The target is an ImmA/IrrE family metallo-endopeptidase from Corynebacterium.

Target sequence: MIELEQLAASWGISIIHHTGGAKGYSWVDERIISLRHGLGEVQARCTLAHELAHHYYGDMPGVNGKRAAFQERRADRWAADRLISTSDYALAERLHGPHLGAIAAELGVTRALAEVWASQQSMRLAAG

Starting minibinder sequence: MSKKEKKKKKKRKRRRDFVELLNHANQALMENGIKESYEEMKKKFEEYPTLKDSKEIKELLDKIENENLTKEEITKEMNKLFKATARGKIQ

The two are predicted to dock like this:
């Protein structure tokens, strides 16, 4: 979490907080990220990484649904790659077996983000 | 600074002011009762000349004043405004 907050600061991004609604919001041109109050540490970390991805890629609002879906998938992939290493995943899998929830807990990420990461590896192995 | 760059900078300032106002409103609503939060929102709204003609903020304040909304309902209305201006969608 601190590493991501430092990254946001280095990019000139202000982090604010809101109640209810989405876990996170981004205003890329304004360099603002908002995180929902009451997120647990793991959820906040994954959400901040996801919102940072939008700033990294310069994702703008008001695009068509196909483009918006692409932006969201790209943000998830960036966040997964940022927070999960191949070696750490392999070790977690050795410790817990192929149980995604336990692997995610070991890695300190949400199950959803671990699933994004694992799905990228399946595509890479299939291409290879 | 070109005329186009001046216009873009003014639009960015308006958007930043809008987000800051809603952030203040969220904080007020967390810390206070609805009536007090409404008065704080109105007061803060007057501090942003860029927002003086904002239909969205005026409609929000009107709903809070006239529709007997709960804190949860007010929060939902504010989040509609965040979502409308922010990048990304929750699926």
């Amino acid at each position: 979490m601190i590493e991501l907050e430092q990254l946001a600061a280095s990019w000139g991004i202000s982090i604010i907080h809101h109640t209810g609604g989405a876990k996170g919001y981004s205003w890329v041109d304004e360099r603002i990220i908002s995180l929902r109050h009451g997120l647990g540490e793991v959820q906040a970390r994954c959400t901040l990484a996801h919102e940072l991805a939008h700033h990294y890629y310069g994702d703008m609002p008001g695009v068509n649904g196909k483009r918006a879906a692409f932006q969201e998938r790209r943000a998830d992939r960036w966040a997964a790659d940022r927070l999960i290493s191949t070696s750490d995943y392999a070790l977690a899998e050795r410790l817990h077996g192929p149980h995604l929830g336990a692997i995610a807990a070991e890695l300190g990420v949400t199950r959803a983000l671990a699933e994004v990461w694992a799905s990228q590896q399946s595509m890479r192995l299939a291409a290879g | 600074m070109s005329k186009k760059e001046k216009k873009k900078k003014k639009k960015r300032k308006r958007r930043r002011d809008f987000v800051e106002l809603l952030n203040h409103a969220n904080q007020a609503l967390m810390e206070n009762g609805i009536k007090e939060s409404y008065e704080e929102m109105k007061k803060k709204f007057e501090e942003y000349p860029t927002l003086k003609d904002s239909k969205e903020i005026k409609e929000l304040l009107d709903k809070i004043e006239n529709e007997n909304l709960t804190k949860e309902e007010i929060t939902k209305e504010m989040n509609k405004l965040f979502k409308a201006t922010a990048r990304g969608k929750i699926q």

Every structure and every change in binding described here is a computer prediction, not a measurement.

Problem: Can I order the binder with A86D without worrying about losing binding?

Solution: Yes, binding is predicted to hold about steady. Ala86, in the binder's fourth helix, rests against the target's Tyr25 and Trp27. Aspartate gives up Trp27 but hydrogen bonds to the backbone of target Ser26, which may be an even trade. The starting design remains the running best.

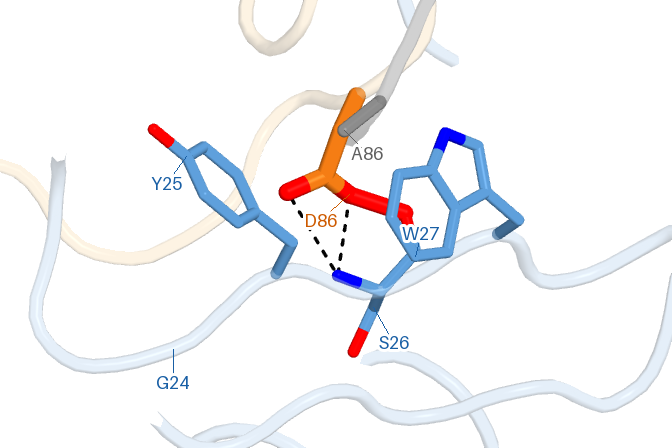
A86D beside target Tyr25, Ser26 and Trp27, with the old side chain in gray, the new one in orange and target residues in blue. Only one of the repeated predictions is pictured each time, with dashes for its possible hydrogen bonds; some don't hold up in repeat predictions, and the text doesn't count them.

Problem: Judge the F82V design: does binding to the target drop?

Solution: No, predicted binding climbs. In the fourth helix, binder Phe82 lies against the target's His18, Tyr25 and Trp27. The smaller valine lets go of His18 but still offers a nonpolar surface to the other rings. In the first helix, binder Lys11 now reaches target Glu30 and binder Arg12 changes hydrogen-bond partners, so the gain may not be purely local. F82V is carried forward in the running best.

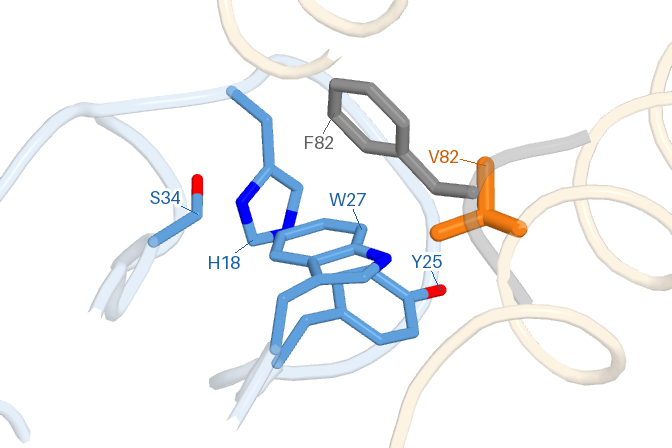
F82V with target His18, Tyr25 and Trp27.

Problem: If the K83E design were made, would it lose grip on the target?

Solution: Yes, its modelled grip loosens greatly. Binder Lys83, in the fourth helix, only grazes target Tyr25. Glutamate settles against that ring, but the binder shifts, and its Arg87 exchanges a backbone hydrogen bond with target Ser26 for one with Gly62. The closer local contact seems to come at the expense of the wider fit. We keep lysine.

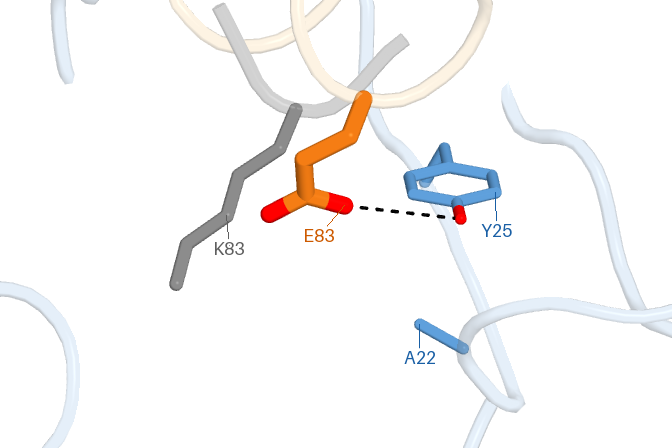
K83E near target Ala22 and Tyr25.

Problem: Tell me whether N23Y affects how the binder binds the target.

Solution: It seems to: predicted binding weakens sharply. Asn23, in the binder's first helix, hydrogen bonds to the backbone of target His17 and Thr19 and touches His18. With tyrosine, the binder cannot be placed reliably. In this design, a bulky ring may be unable to replace the small amide's bonds. The running best stands.

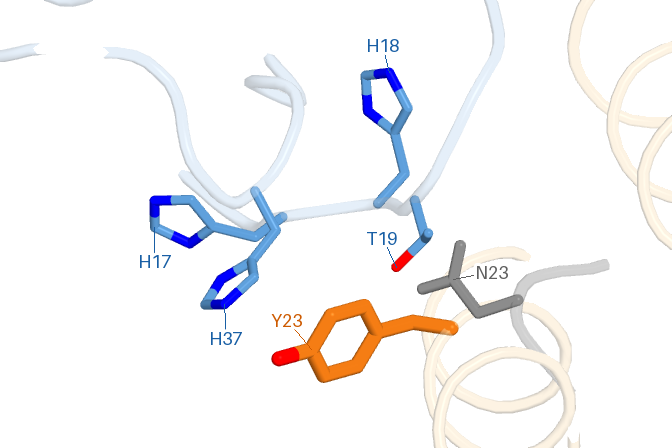
N23Y with target His17, His18, Thr19 and His37.

Problem: Can I order R15K, A84E and K89S together without worrying about losing binding?

Solution: No, binding is expected to drop steeply. In the first helix, binder Lys15 lacks arginine's salt bridge to target Glu30. Binder Ala84, in the fourth helix, brushes target Pro61, while its replacement finds no lasting partner. In the loop beyond, K89S trades a salt bridge to target Asp76 for backbone hydrogen bonds to Lys23 and Gly24. The lost charge pairs are plausible causes, but we cannot single out a mutation, and none is kept.

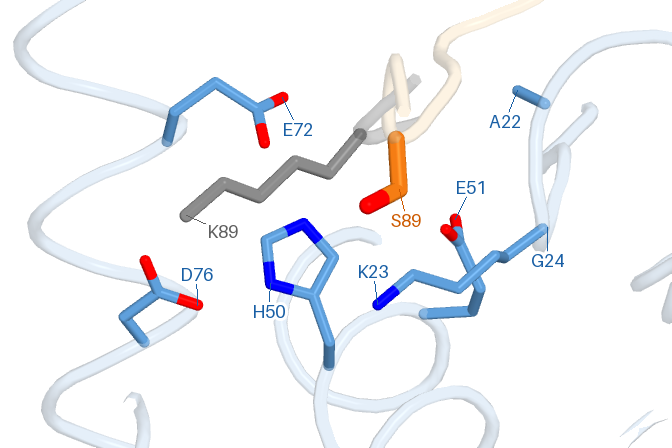
K89S with target Lys23, Gly24, His50 and Asp76.

Problem: Judge the design with N79A, A86F and Q91Y: does binding drop?

Solution: Yes, computed binding drops a long way. In the running best, the fourth helix's Asn79 skims target Gly20, Gly21 and Tyr25, binder Ala86 sits against target Tyr25 and Trp27, and the binder's terminal Gln91 hydrogen bonds through its backbone to target Lys23. The new design has no dependable bound structure. Phenylalanine might crowd the target's rings, though the other mutations could matter as much. All are discarded.

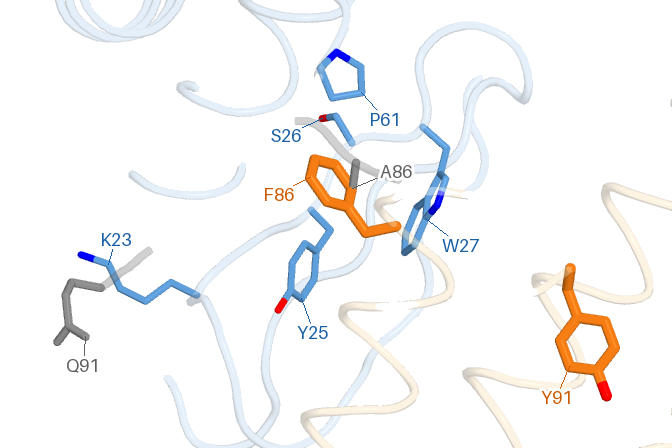
A86F and Q91Y with target Lys23, Tyr25, Trp27 and Pro61.

Problem: If the R87Q design were made, would it lose grip?

Solution: Yes, its predicted grip is far looser. Binder Arg87, in the fourth helix, pairs its backbone with target Ser26, lies along His54, Asp59, Met60 and Pro61, hydrogen bonds to Gln71 and forms a salt bridge with Glu72. Glutamine is shorter and uncharged, which may be why no convincing complex emerges. Arginine stays.

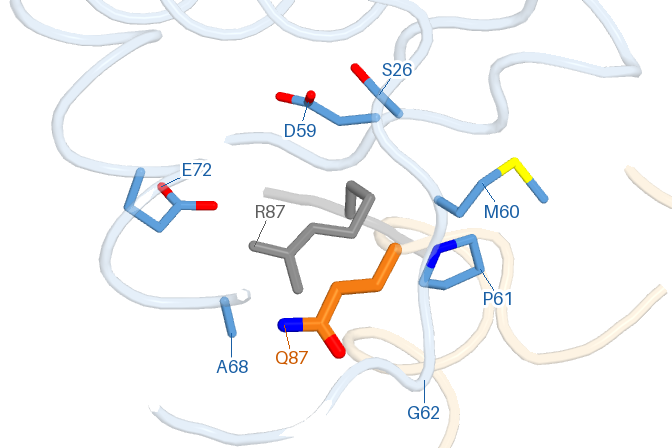
R87Q laid onto the earlier design's pose, with target Ser26, Asp59, Pro61 and Glu72.

Problem: Tell me whether V82Q affects binding.

Solution: It seems to: modelled binding becomes much weaker. Binder Val82 touches the target's Tyr25 and Trp27, whereas glutamine holds only Tyr25. A polar amide is probably a poor substitute for hydrocarbon on this aromatic patch. The running best keeps valine.

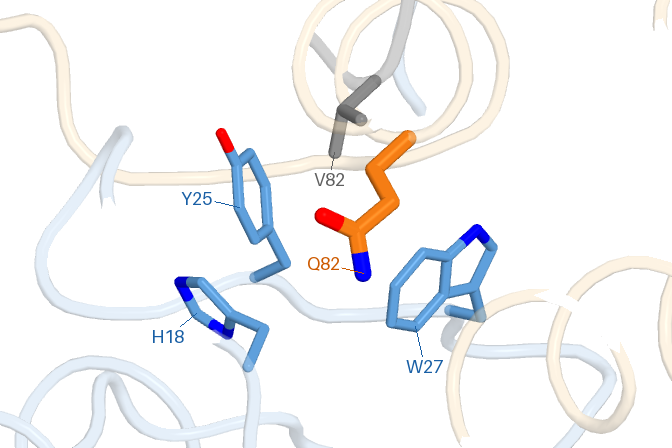
V82Q beside target His18, Tyr25 and Trp27.

Problem: Can I order V82Y without worrying about losing binding?

Solution: Yes, binding is expected to stay about level. Binder Tyr82 keeps valine's contacts with target Tyr25 and Trp27 and adds His18. Since this large ring does about as well as valine, small size alone cannot explain why valine beats phenylalanine. With no clear gain, the running best is unchanged.

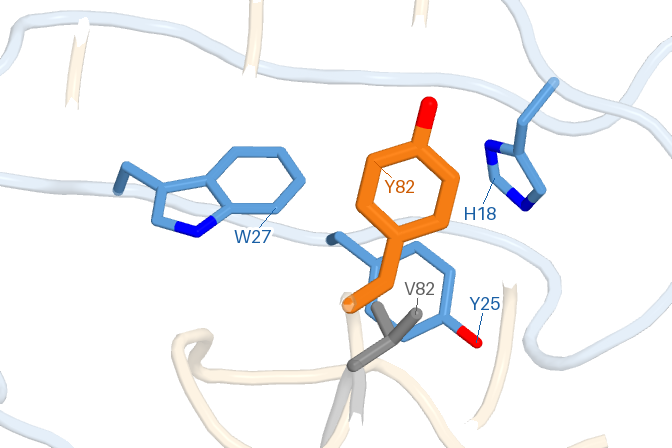
V82Y beside target His18, Tyr25 and Trp27.

Problem: Judge the design with V19I, V82M and R87Y: does binding drop?

Solution: Yes, it drops in the prediction, and the binder moves on the target. In the first helix, Ile19 keeps target Trp27 and exchanges Ile16 for Glu30 and Ile32. Binder Met82 adds target His18 to valine's contacts. Binder Tyr87 preserves the backbone pairing with target Ser26 but loses the bonds to Gln71 and Glu72. That loss echoes R87Q, although its share here is uncertain. We keep none of these mutations.

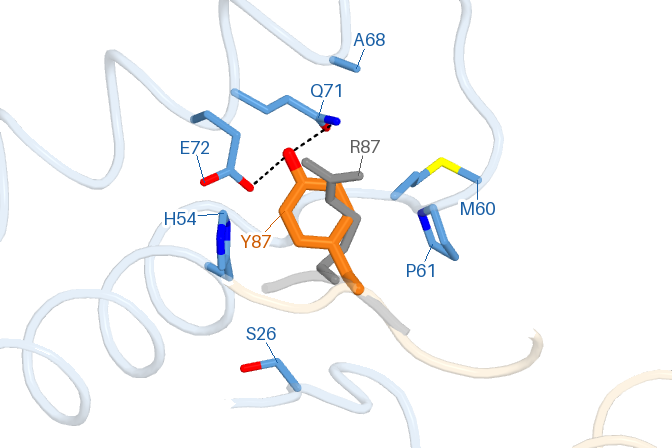
R87Y with target Ser26, His54, Pro61, Gln71 and Glu72.

Problem: If the T85S design were made, would it lose grip on the target?

Solution: No, its grip is predicted to tighten. Binder Thr85, in the fourth helix, hydrogen bonds to target Trp27 through both side chain and backbone. Serine keeps the side-chain bond and nestles against the ring. The binder resettles, with its Arg12 and Arg16 bonding to the backbone of target Asp29 and Glu30, respectively. Removing a methyl group while keeping the hydroxyl may permit this seating. T85S joins F82V in the running best.

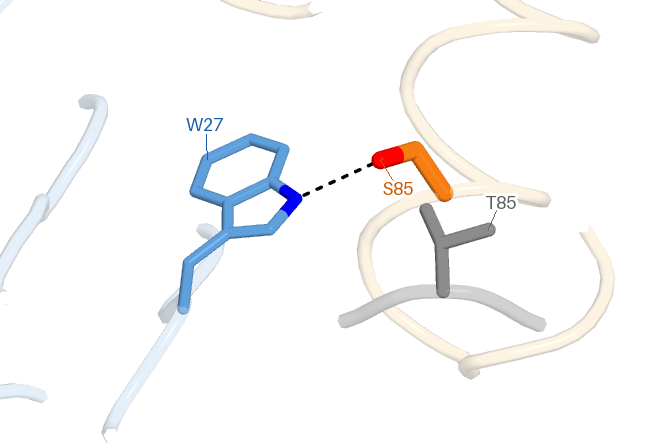
T85S next to target Trp27.

Problem: Tell me whether R16Y affects how the binder binds.

Solution: It seems to: computed binding weakens severely. Binder Arg16, in the first helix, hydrogen bonds to the backbone of target Glu30 and leans on that residue and Ile32. Tyrosine scarcely reaches Ile32, and binder Arg12 also loses its bond to target Asp29. This acidic edge appears to suit a flexible, positive side chain better than a rigid ring. We retain arginine.

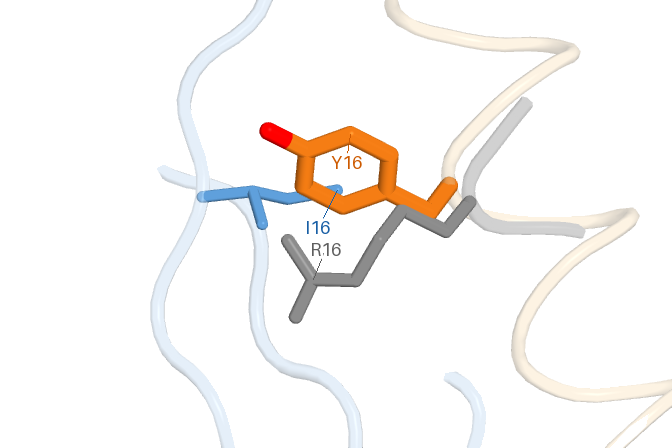
R16Y near target Ile16, with the old binder laid onto the new pose.

Problem: Can I order N79V without worrying about losing binding?

Solution: No, a large drop is predicted. In the running best, binder Asn79 hydrogen bonds to the backbone of target Thr19 and touches Gly20. Valine's side chain cannot make that bond, and the binder's placement becomes uncertain. The exposed backbone of this target loop probably needs a polar partner, so asparagine stays.

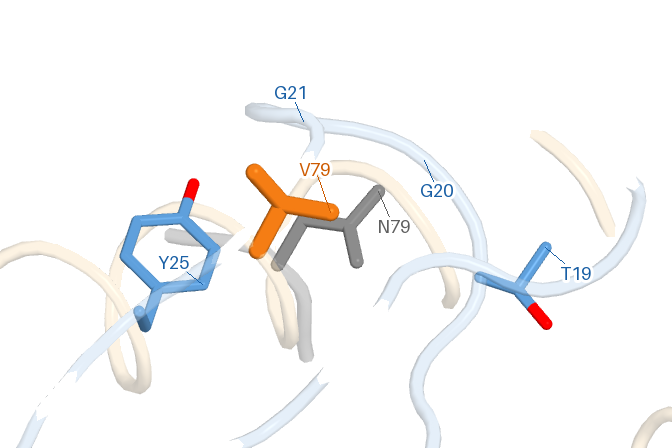
N79V with target Thr19, Gly20, Gly21 and Tyr25.

Problem: Judge V82Y now that the binder carries Ser85: does binding drop?

Solution: No, predicted binding holds about steady. Tyrosine again adds target His18 to valine's contacts with Tyr25 and Trp27. Binder Asn26 gains contacts with target His18 and Thr19, while binder Lys83 leaves target Tyr25. New contacts evidently need not make a better design, and valine remains in the running best.

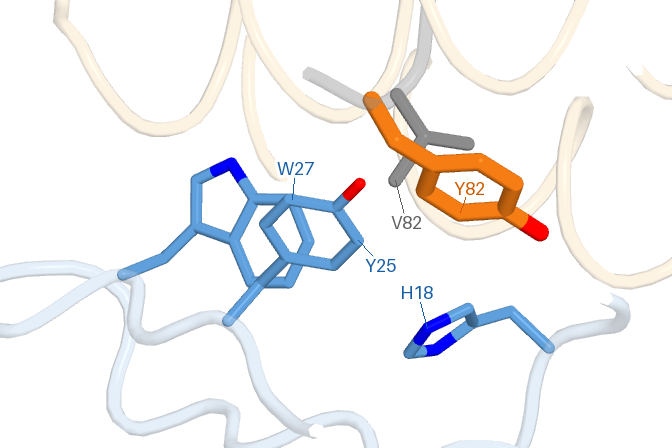
V82Y with target His18, Tyr25 and Trp27.

Problem: If the A86V design were made, would it lose grip?

Solution: Yes, its grip is expected to loosen drastically. Binder Ala86 fits against target Tyr25 and Trp27, and with valine no trustworthy arrangement is found. Aspartate is tolerated here in the starting design, so added size is not the whole story. Valine's branching close to the backbone may fit badly between helix and rings. We stay with alanine.

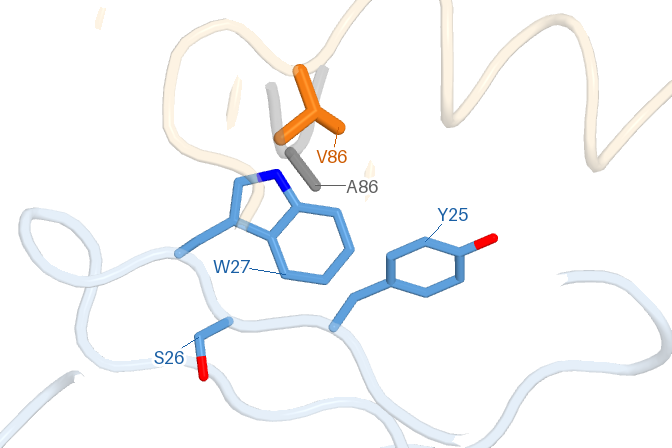
A86V beside target Tyr25, Ser26 and Trp27.

Problem: Tell me whether K8E affects binding to the target.

Solution: It seems to: predicted binding weakens. Binder Lys8, in the first helix, makes only glancing contact with target Asp29. Glutamate has no stable contact, and binder Arg12 loses its hydrogen bond to that aspartate's backbone. Repulsion from the target's Asp29 and Glu30 is a reasonable explanation, since charges act without touching. The mutation is dropped.

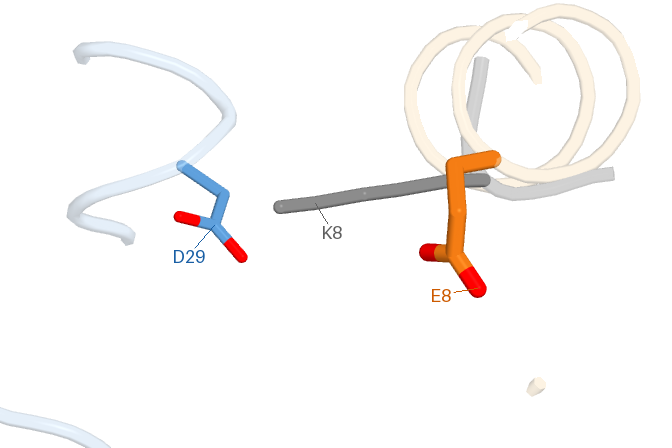
K8E near target Asp29.

Problem: Can I order N23Y, Q27E and K83E together without worrying about losing binding?

Solution: Yes, binding is predicted to improve. Binder Tyr23 rests on target Ile16, as Asn23 does in the running best, and binder Glu83 keeps lysine's contact with target Tyr25. In the first helix, Gln27 has no regular partner, whereas Glu27 hydrogen bonds to target His37.

Recall that N23Y and K83E each fare badly alone, before T85S. By now, though, binder Asn23 has no bonds to the target's backbone left to lose. The altered seating, the new hydrogen bond or both may explain the reversal, and no design isolates Q27E. All three mutations enter the running best.

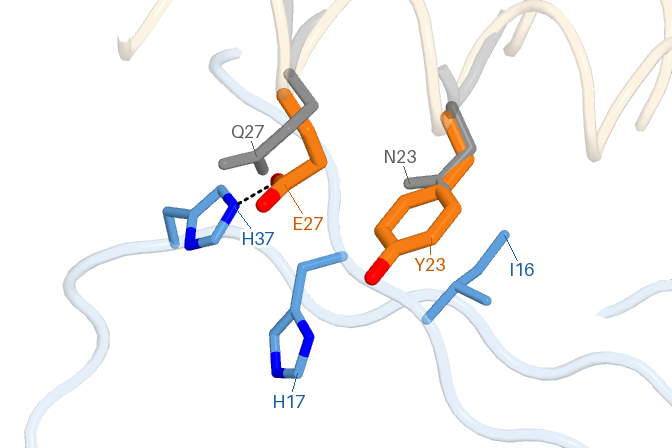
N23Y and Q27E with target Ile16, His17 and His37.

Problem: Judge the R15F design: does binding to the target drop?

Solution: Yes, modelled binding falls sharply. Binder Arg15 lies against target Glu30 and forms a salt bridge with it. Phenylalanine offers neither charge nor side-chain hydrogen bonds, and the prediction settles on no reliable complex. Losing the charge pair is a likely cause. Arginine stays.

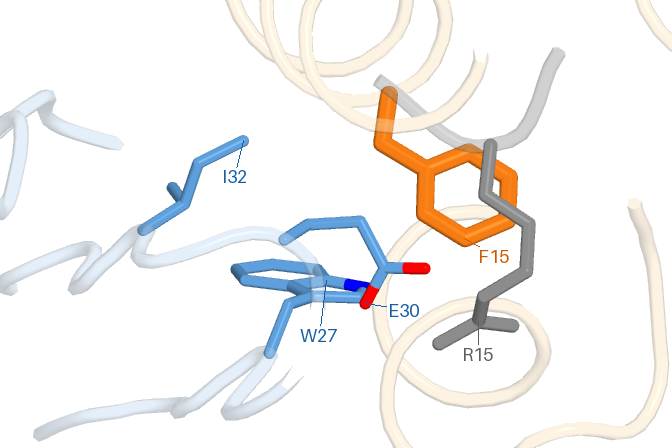
R15F with target Trp27, Glu30 and Ile32.

The best design overall carries N23Y, Q27E, F82V, K83E and T85S, and is predicted to bind far better than the starting design.

Final sequence: MSKKEKKKKKKRKRRRDFVELLYHANEALMENGIKESYEEMKKKFEEYPTLKDSKEIKELLDKIENENLTKEEITKEMNKLVEASARGKIQ

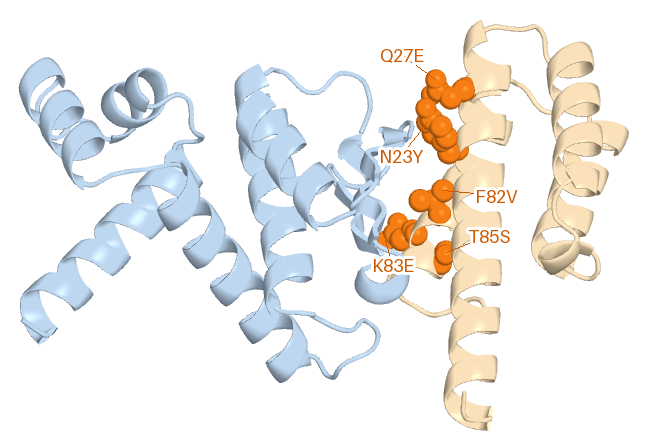
The whole final complex, with the target in pale blue, the binder in pale orange and the side chains that differ from the start as orange spheres.

What, then, does this target want from a binder? At the target's Tyr25 and Trp27, the predictions favor a close-fitting fourth helix, with valine or tyrosine at 82, serine at 85 and alanine at 86. They also favor binder Asn79 as a polar partner for the backbone of target Thr19 and Gly20. Binder Arg87 is worth keeping because the designs that replace it fare worse, although it is not among the final design's predicted contacts.

On the first helix, the predictions favor positive side chains toward the target's Asp29 and Glu30, supplied by binder Arg12, Arg15 and Arg16, with Lys8 nearby. Binder Val19 and Tyr23 cover nonpolar surface on target Trp27, Ile32 and Ile16, while binder Glu27 and Met30 meet target His37. The binder's Tyr23, Glu27 and Glu83 are supported only as a set, alongside Ser85.

The predictions disfavor an acid at binder position 8, aromatic rings at 15 or 16, valine at 79 or 86, and glutamine at 82 or 87. They also favor judging each mutation in the design that will carry it, since the other mutations present can change the answer.